The target was the phosphohistidine phosphatase SixA from Gammaproteobacteria.

Target sequence, whose residues carry no prefix: MRIYIMRHGEAENFAPSDAERPLTQRGRSQSAQIATQLHERLNQQPIDWVWVSPYLRAQQTWQTLADVLSEPKQISTVADITPYGEAEEVAAYLKAAIDVERPESVLLVSHLPLVGYLTAELDPSIQPPMFRTSAIAALEYNPETGRAEFLWQDVPQ

Starting antibody Fv, numbered sequentially along its heavy (H:) and light (L:) chains: VH: QVQLVQSGAEVKKPGASVKVSCKASGYSFLISYLHWVRQAPGQGLEWMGRIKPLFGKKKYAPRLQDRVTMTRDTSTSTVYMELSSLRSEDTAVYYCARSRVTDGGMGYWGQGTTVTVSS VL: DVVMTQSPLSLPVTLGQPASISCKSSQSHYLFLTYLFFNWFQQRPGQSPRRLIYELSKRASGVPDRFSGSGSGTDFTLKISRVEAEDVGVYYCMQSLLDLYTFGQGTRLEIK

Computed backbone of the complex, before any changes:
Amino acid sequence: MRIYIMRHGEAENFAPSDAERPLTQRGRSQSAQIATQLHERLNQQPIDWVWVSPYLRAQQTWQTLADVLSEPKQISTVADITPYGEAEEVAAYLKAAIDVERPESVLLVSHLPLVGYLTAELDPSIQPPMFRTSAIAALEYNPETGRAEFLWQDVPQ
Amino acid sequence: QVQLVQSGAEVKKPGASVKVSCKASGYSFLISYLHWVRQAPGQGLEWMGRIKPLFGKKKYAPRLQDRVTMTRDTSTSTVYMELSSLRSEDTAVYYCARSRVTDGGMGYWGQGTTVTVSS
Amino acid sequence: DVVMTQSPLSLPVTLGQPASISCKSSQSHYLFLTYLFFNWFQQRPGQSPRRLIYELSKRASGVPDRFSGSGSGTDFTLKISRVEAEDVGVYYCMQSLLDLYTFGQGTRLEIK
């Protein structure tokens, strides 16, 4: 099954709190570009699960993707995938949830440094890849072995 | 199919400790957060803390953090709450409740355990 | 410290009439997060609490569509469109923010 890991789009520098920093216009545009590319890779098929950080910039990134992608089966706000999320813990929760419900695909919309460390936690054969804002990585995960293989990463142009 | 079954009622003296158990079934124990919430007679709900069974990580309500201890046994899918230095105001029904990693609410509740603290 | 303030504390309602319960959060920051982690619970006499509403306005499984939740700013509302005899009980709002969980003081709904 496929696991997609995306860093939120570019966000404004000023807000009442860090968690409330909204996307910039460029962040929205770059996220829409990535959404179009992802939609084509999916052959217009929906993603089963979407896990989104509660931070506004991640929520708005998902909303931008949702305007392009087919409706997913389930969308959840996941408190553990904020910038302070721990990759080992998040990977273990994700694997356990996949084992129970067996989705065909999952998308996580999250932050640095977690997105890089989570990718390498799932595929220990690689170093944590760099994520630009709106970058998305894909892994092939086998629930029977508990192992993932890094496939590709898309970055906005 | 999700069930949370708690241990039976307890009567304790002031200054003692009590340990309440909550056995979970019908879901993956490791992807759940188990909360403890108490309710004194005629009063509202008070959150005491939660435990994340996968790594045993805990968060306690600041008011209780010096007296409460939460543990889990992954082999039996059971969480425990121990409250020490009991006082009469600790007389309450103690509930366990479950939230999922993907769901911040307490969607499933145990039947409750009555703890009475009296001299 | 977040405080959740419910009103009214006691709500007598005529059977078949609407009811509305208010909950106010003292948290004026992170308002977007407060919507994502806002819940309503019902506790019928002699029973454990049960979840009615999660994520501000989503009904939990098995909850009748006469229950609805909404919110604006720091103000949240639970509405019951037509009160039935089985709706008697205490209703609690709850907010989880930054891994801390806070209940309102409760609203007792009774049939007149």

All structures and effects on binding described here came from computation rather than measurement.

The first variant carried H:F55Y in CDR-H2, where H:Phe55 lay against Glu88, Glu89 and Ala92 of the target. Predicted binding was reduced relative to the starting design, which remained the running best. The tyrosine touched only Glu89, and its added hydroxyl may have been hard to accommodate against this helix.

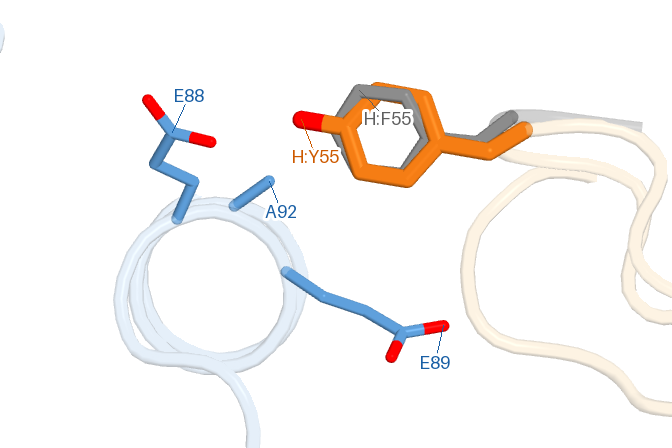
H:F55Y beside Glu88, Glu89 and Ala92, with the old side chain in gray, the new one in orange and target residues in blue. In every panel, a dashed line is a polar contact in that particular model; the description keeps to bonds found in a majority of the models.

In CDR-L1, L:F37K replaced a phenylalanine that rested on Pro54 in a target loop. Predicted affinity fell, and the mutation was dropped. The lysine left Pro54 and only grazed Thr77. A flexible, charged side chain was probably a poor substitute for an aromatic face against the nonpolar proline ring.

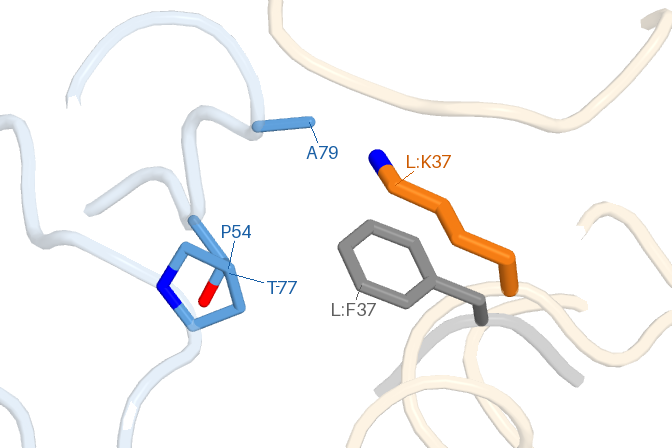
L:F37K with target residues Pro54, Thr77 and Ala79.

The mutation H:V101F enlarged a CDR-H3 valine that touched Tyr93. This variant outperformed the starting design in silico and became the running best. The phenylalanine kept Tyr93 and also reached Trp51, Val78 and Asp80. Its ring apparently filled space between the target's helix and strands that valine was too short to span.

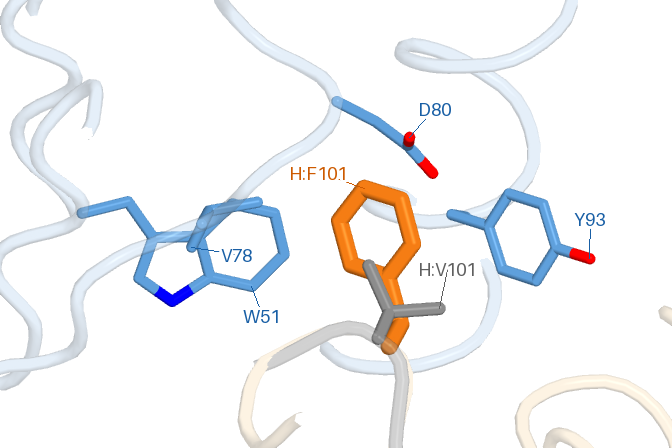
H:V101F among target residues Trp51, Val78, Asp80 and Tyr93.

Next, L:L33K put a charge in place of a leucine that contacted Pro54. The modelled interaction got weaker, so the leucine stayed. The lysine found no lasting partner. Although L:Leu31 now met Pro54, L:Tyr30 lost its contact with Ser17 and its backbone hydrogen bond to Glu20, and L:Phe32 left Leu56. The leucine may therefore have helped seat the whole loop.

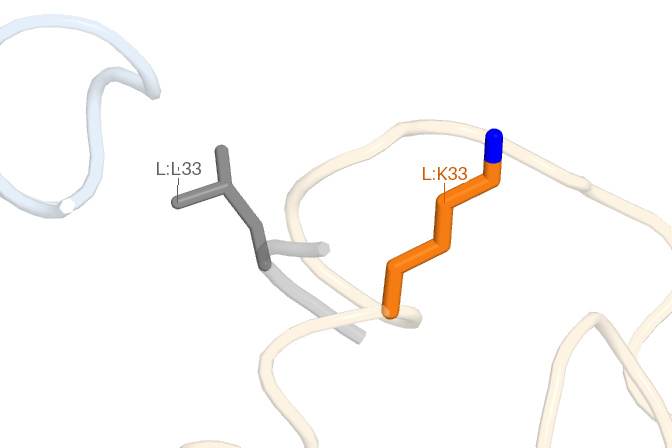
L:L33K, with the earlier binder overlaid on the new pose and no target residue near enough to draw.

One variant combined H:F55L, H:T102I and L:F32G. In the running best, H:Phe55 touched Glu89 and Ala92, H:Thr102 lay on Trp51, Ser76 and Val78, and L:Phe32 met Leu56 and Gln59. The combination was a poorer predicted binder and was set aside. The leucine kept only Glu89 and the isoleucine only Trp51, while the glycine gained a backbone hydrogen bond to Glu20 as L:Tyr30 lost its own. Thinner packing was a plausible cause, but this variant could not single out a mutation.

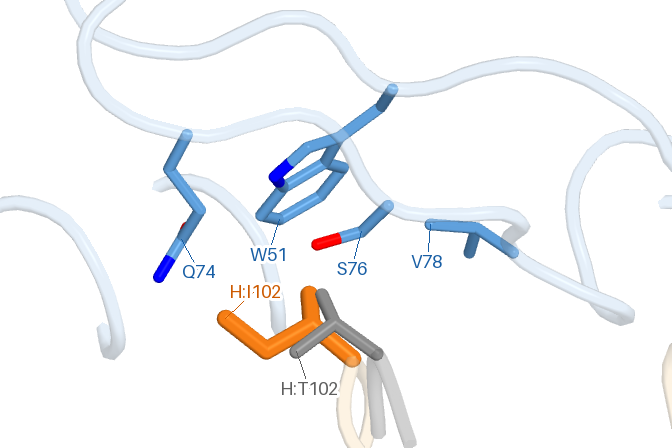
H:T102I with target residues Trp51, Gln74, Ser76 and Val78.

With H:K52F, CDR-H2 exchanged a lysine that formed salt bridges to Asp80 and Glu89 for an aromatic ring. Predicted affinity fell sharply, and the lysine was retained. The phenylalanine made no stable contact, and both H:Tyr33 and H:Leu54 came away from Tyr93. Leaving the acidic patch without this countercharge probably disturbed the neighbouring packing as well.

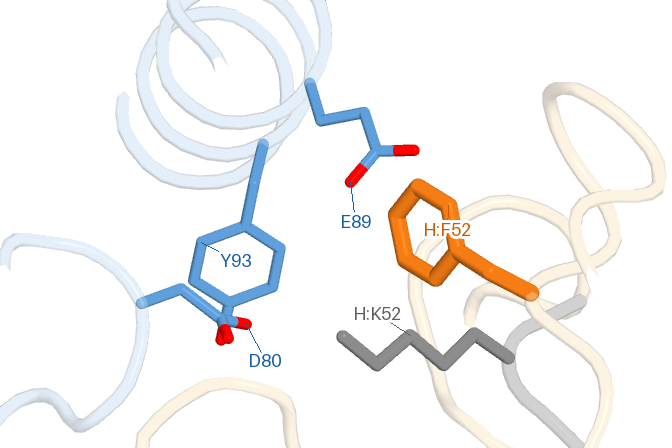
H:K52F with target residues Asp80, Glu89 and Tyr93.

The mutations H:F55H, H:R100W and L:L36D were tried together. H:Phe55 had contacted Glu89 and Ala92, H:Arg100 had formed a salt bridge with Glu101, and L:Leu36 had rested on Pro54 and Gln59. The variant underperformed the running best in silico and was discarded. The histidine kept Glu89, the tryptophan merely brushed Glu101, and the aspartate hydrogen-bonded to Thr77. The antibody also shifted, bringing H:Tyr27 onto Val100 and L:Leu98 onto Pro54 while giving up contacts with Ala97, Val78 and Ser17. The lost salt bridge may have contributed, though its effect was not isolated.

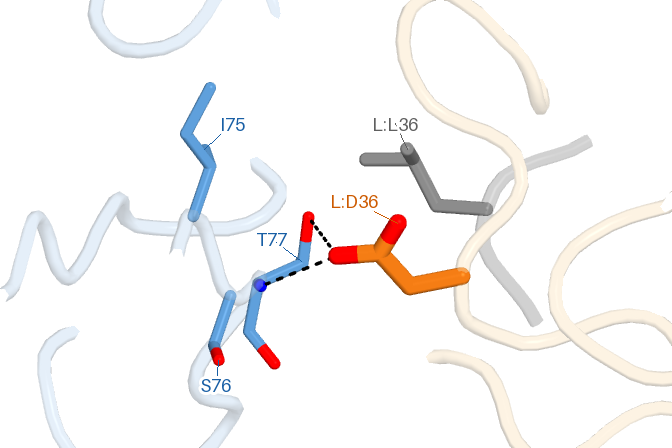
L:L36D near target residues Ile75, Ser76 and Thr77, with the earlier binder overlaid on the new pose.

Then H:F55L was made alone, again replacing the ring that touched Glu89 and Ala92. Predicted binding was essentially unchanged, and the running best stood. The leucine contacted only Glu89, and L:Tyr30 lost its backbone hydrogen bond to Glu20. The Ala92 contact thus seemed dispensable, so its loss was unlikely to explain the earlier tyrosine result by itself.

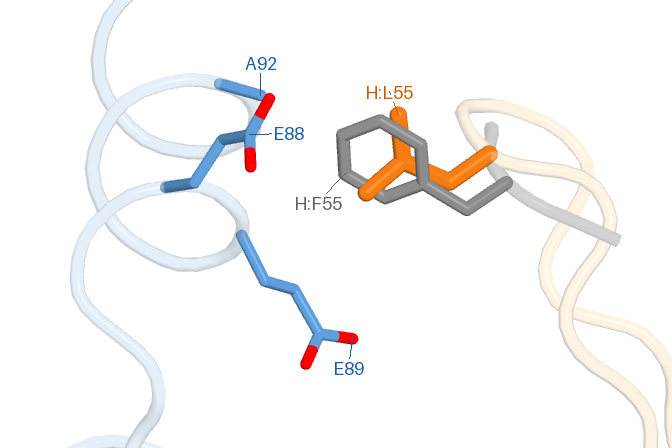
H:F55L beside target residues Glu88, Glu89 and Ala92.

Another variant joined H:I31L, H:Y33V and H:L54F. All the original residues touched Tyr93; H:Ile31 also met Ala96 and Ala97, H:Tyr33 hydrogen-bonded to Asp80, and H:Leu54 reached Ala92. Predicted binding improved, and these mutations joined H:V101F in the running best. H:Leu31 preserved the isoleucine's contacts and H:Phe54 added Ala96, whereas H:Val33 had no steady partner and H:Lys52 lost its bridge to Glu89. Broader nonpolar coverage of the helix may have outweighed the polar losses, although no single mutation could be credited.

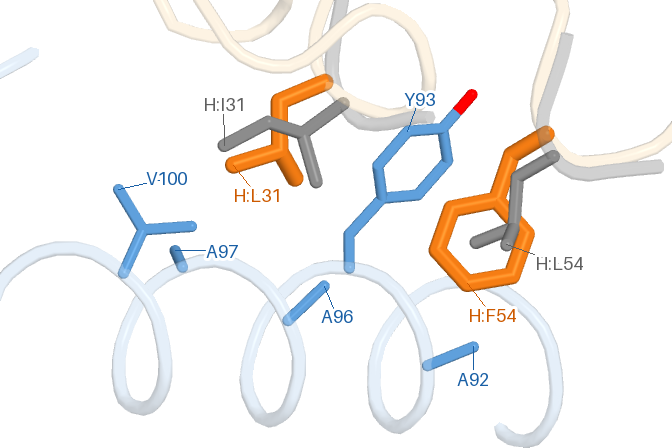
H:I31L and H:L54F with target residues Ala92, Tyr93, Ala96, Ala97 and Val100.

On this background came H:F55M, L:H29L and L:F32G. H:Phe55 lay against Glu89 and Ala92, L:His29 grazed Glu20, and L:Phe32 touched Leu56. The modelled interaction became much weaker, and none of the mutations was kept. The methionine held Glu89, the leucine had no stable contact, and the glycine only skimmed the target. H:Lys52 gained Tyr93, but L:Tyr30 left Ser17, and L:Leu33 and L:Leu36 left Pro54. These contacts did not reveal which change was responsible.

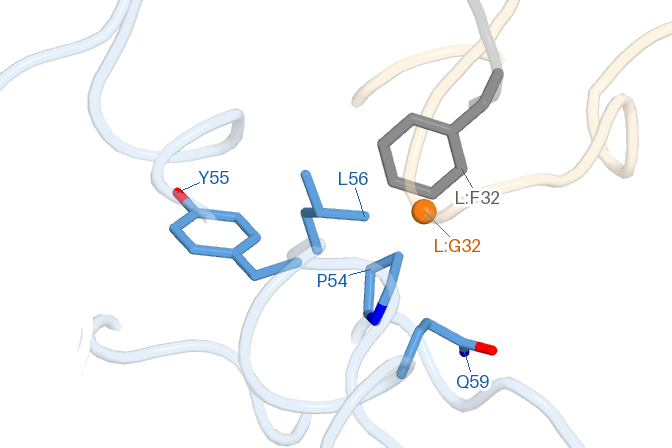
L:F32G with target residues Pro54, Tyr55, Leu56 and Gln59, the earlier binder overlaid on the new pose.

By itself, L:F32G removed the side chain that rested on Leu56. Predicted affinity stayed about level, leaving the running best in place. The glycine made no lasting contact and the same Ser17 and Pro54 contacts disappeared, while H:Phe101 gained Ala97 and L:Phe37 gained Thr77. The preceding large drop therefore probably involved H:F55M, L:H29L or an interplay among the mutations.

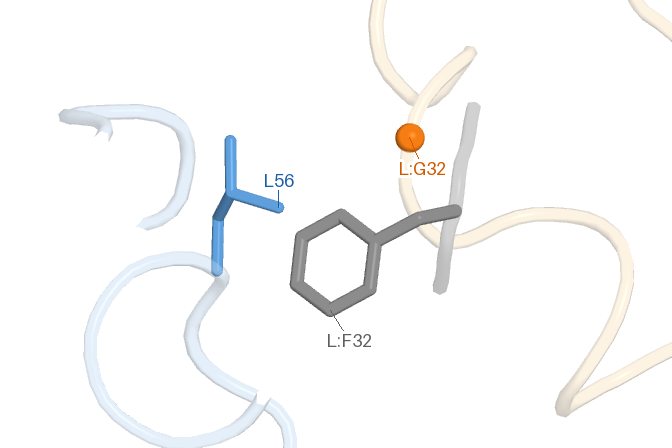
L:F32G and target residue Leu56, with the earlier binder overlaid on the new pose.

In CDR-H3, H:F101L replaced the ring lying against Trp51, Val78 and Tyr93. The result was a far poorer predicted binder, so the phenylalanine remained. The leucine reached only Tyr93, as valine had, and H:Phe54 lost Ala96. Hydrophobicity alone seemed insufficient here without the reach and flat face of the ring.

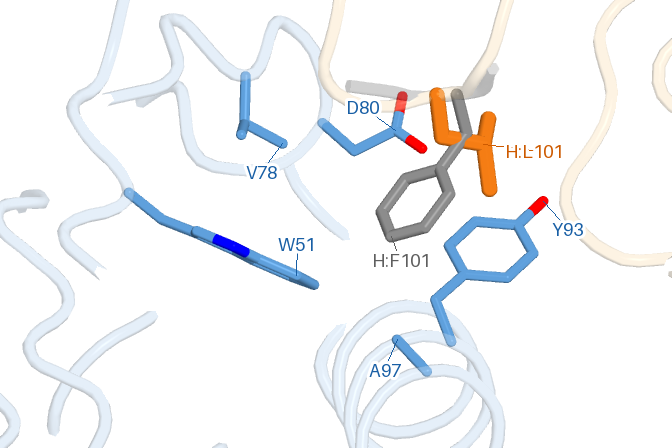
H:F101L with target residues Trp51, Val78, Asp80, Tyr93 and Ala97.

The CDR-H1 mutation H:S28Y enlarged a serine that scarcely reached Val100. The variant performed much like the running best in silico and was not adopted. The tyrosine settled against Val100, and L:Tyr30 picked up Ala19. Such peripheral contacts perhaps buried too little surface to matter.

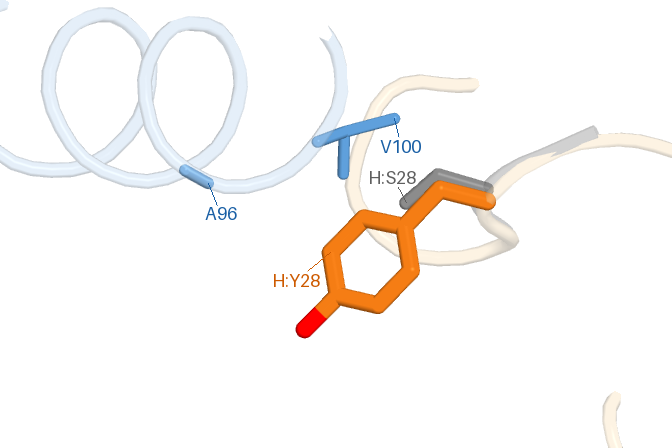
H:S28Y near target residues Ala96 and Val100.

In CDR-H2, H:K57N replaced a lysine that formed salt bridges with Glu86 and Glu89. The modelled interaction was about as strong as before, and the lysine was kept. The asparagine hydrogen-bonded to Glu89. That may have sufficed because salt bridges open to water often contribute little net energy.

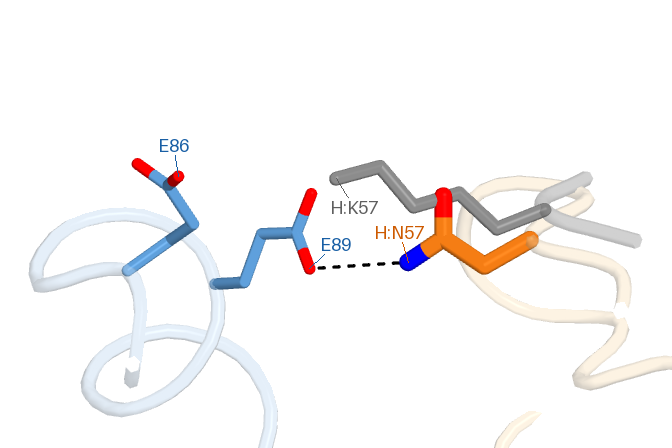
H:K57N with target residues Glu86 and Glu89.

A further variant carried H:L30G, H:F101R and L:L33F. H:Leu30 had brushed Tyr93, H:Phe101 had contacted Trp51, Val78 and Tyr93, and L:Leu33 had touched Ala19 and Pro54. Predicted binding was greatly reduced, and the variant was rejected. The glycine still grazed Tyr93, and L:Phe33 met Pro54 and Tyr55. The arginine kept Tyr93 and formed salt bridges with Asp80 and Glu89, but left Trp51 and Val78, while H:Phe54 lost Tyr93 and Ala96. New charge pairs, including a restored bridge from H:Lys52 to Glu89, apparently could not replace the aromatic packing, though the mutations were not tested separately.

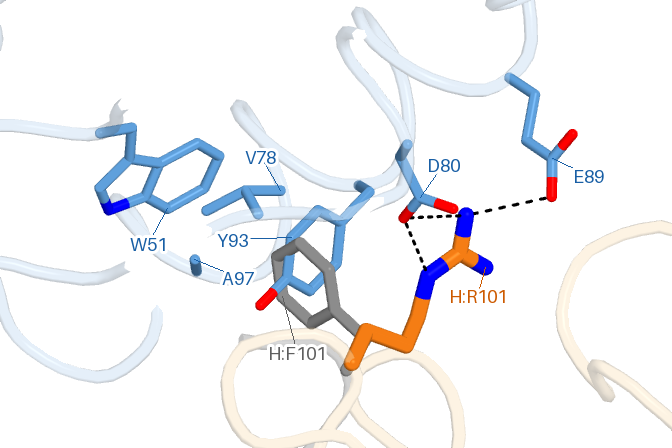
H:F101R with target residues Trp51, Val78, Asp80, Glu89, Tyr93 and Ala97.

The best design overall carried H:I31L, H:Y33V, H:L54F and H:V101F with an unaltered light chain. It was a better predicted binder than the starting antibody, and its interface was modelled with confidence.

Final sequence: VH: QVQLVQSGAEVKKPGASVKVSCKASGYSFLLSVLHWVRQAPGQGLEWMGRIKPFFGKKKYAPRLQDRVTMTRDTSTSTVYMELSSLRSEDTAVYYCARSRFTDGGMGYWGQGTTVTVSS VL: DVVMTQSPLSLPVTLGQPASISCKSSQSHYLFLTYLFFNWFQQRPGQSPRRLIYELSKRASGVPDRFSGSGSGTDFTLKISRVEAEDVGVYYCMQSLLDLYTFGQGTRLEIK

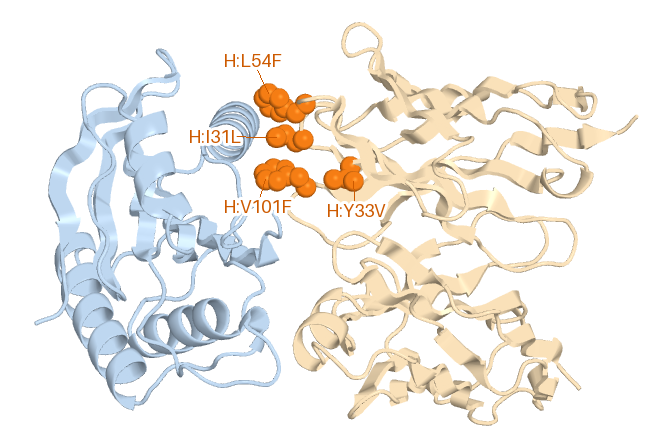
The final complex, with the target in pale blue, the binder in pale orange and side chains that differ from the start as orange spheres.

Taken together, the predictions favored an aromatic ring at H:101, spanning Trp51, Val78 and Tyr93, and a positive charge at H:52, facing Asp80. They also favored H:Leu31 and H:Phe54 along the helix around Tyr93, though only as a set with H:Val33, and nonpolar side chains at L:33 and L:37 against Pro54. The case for keeping H:Arg100, H:Thr102, L:His29 and L:Leu36 rested on combined variants alone. Tyrosine at H:28, leucine at H:55, asparagine at H:57 and glycine at L:32 were each tolerated without predicted gain. The changes to avoid, by these predictions, were smaller aliphatic residues at H:101, an aromatic replacement for H:Lys52, tyrosine at H:55 and lysines facing Pro54.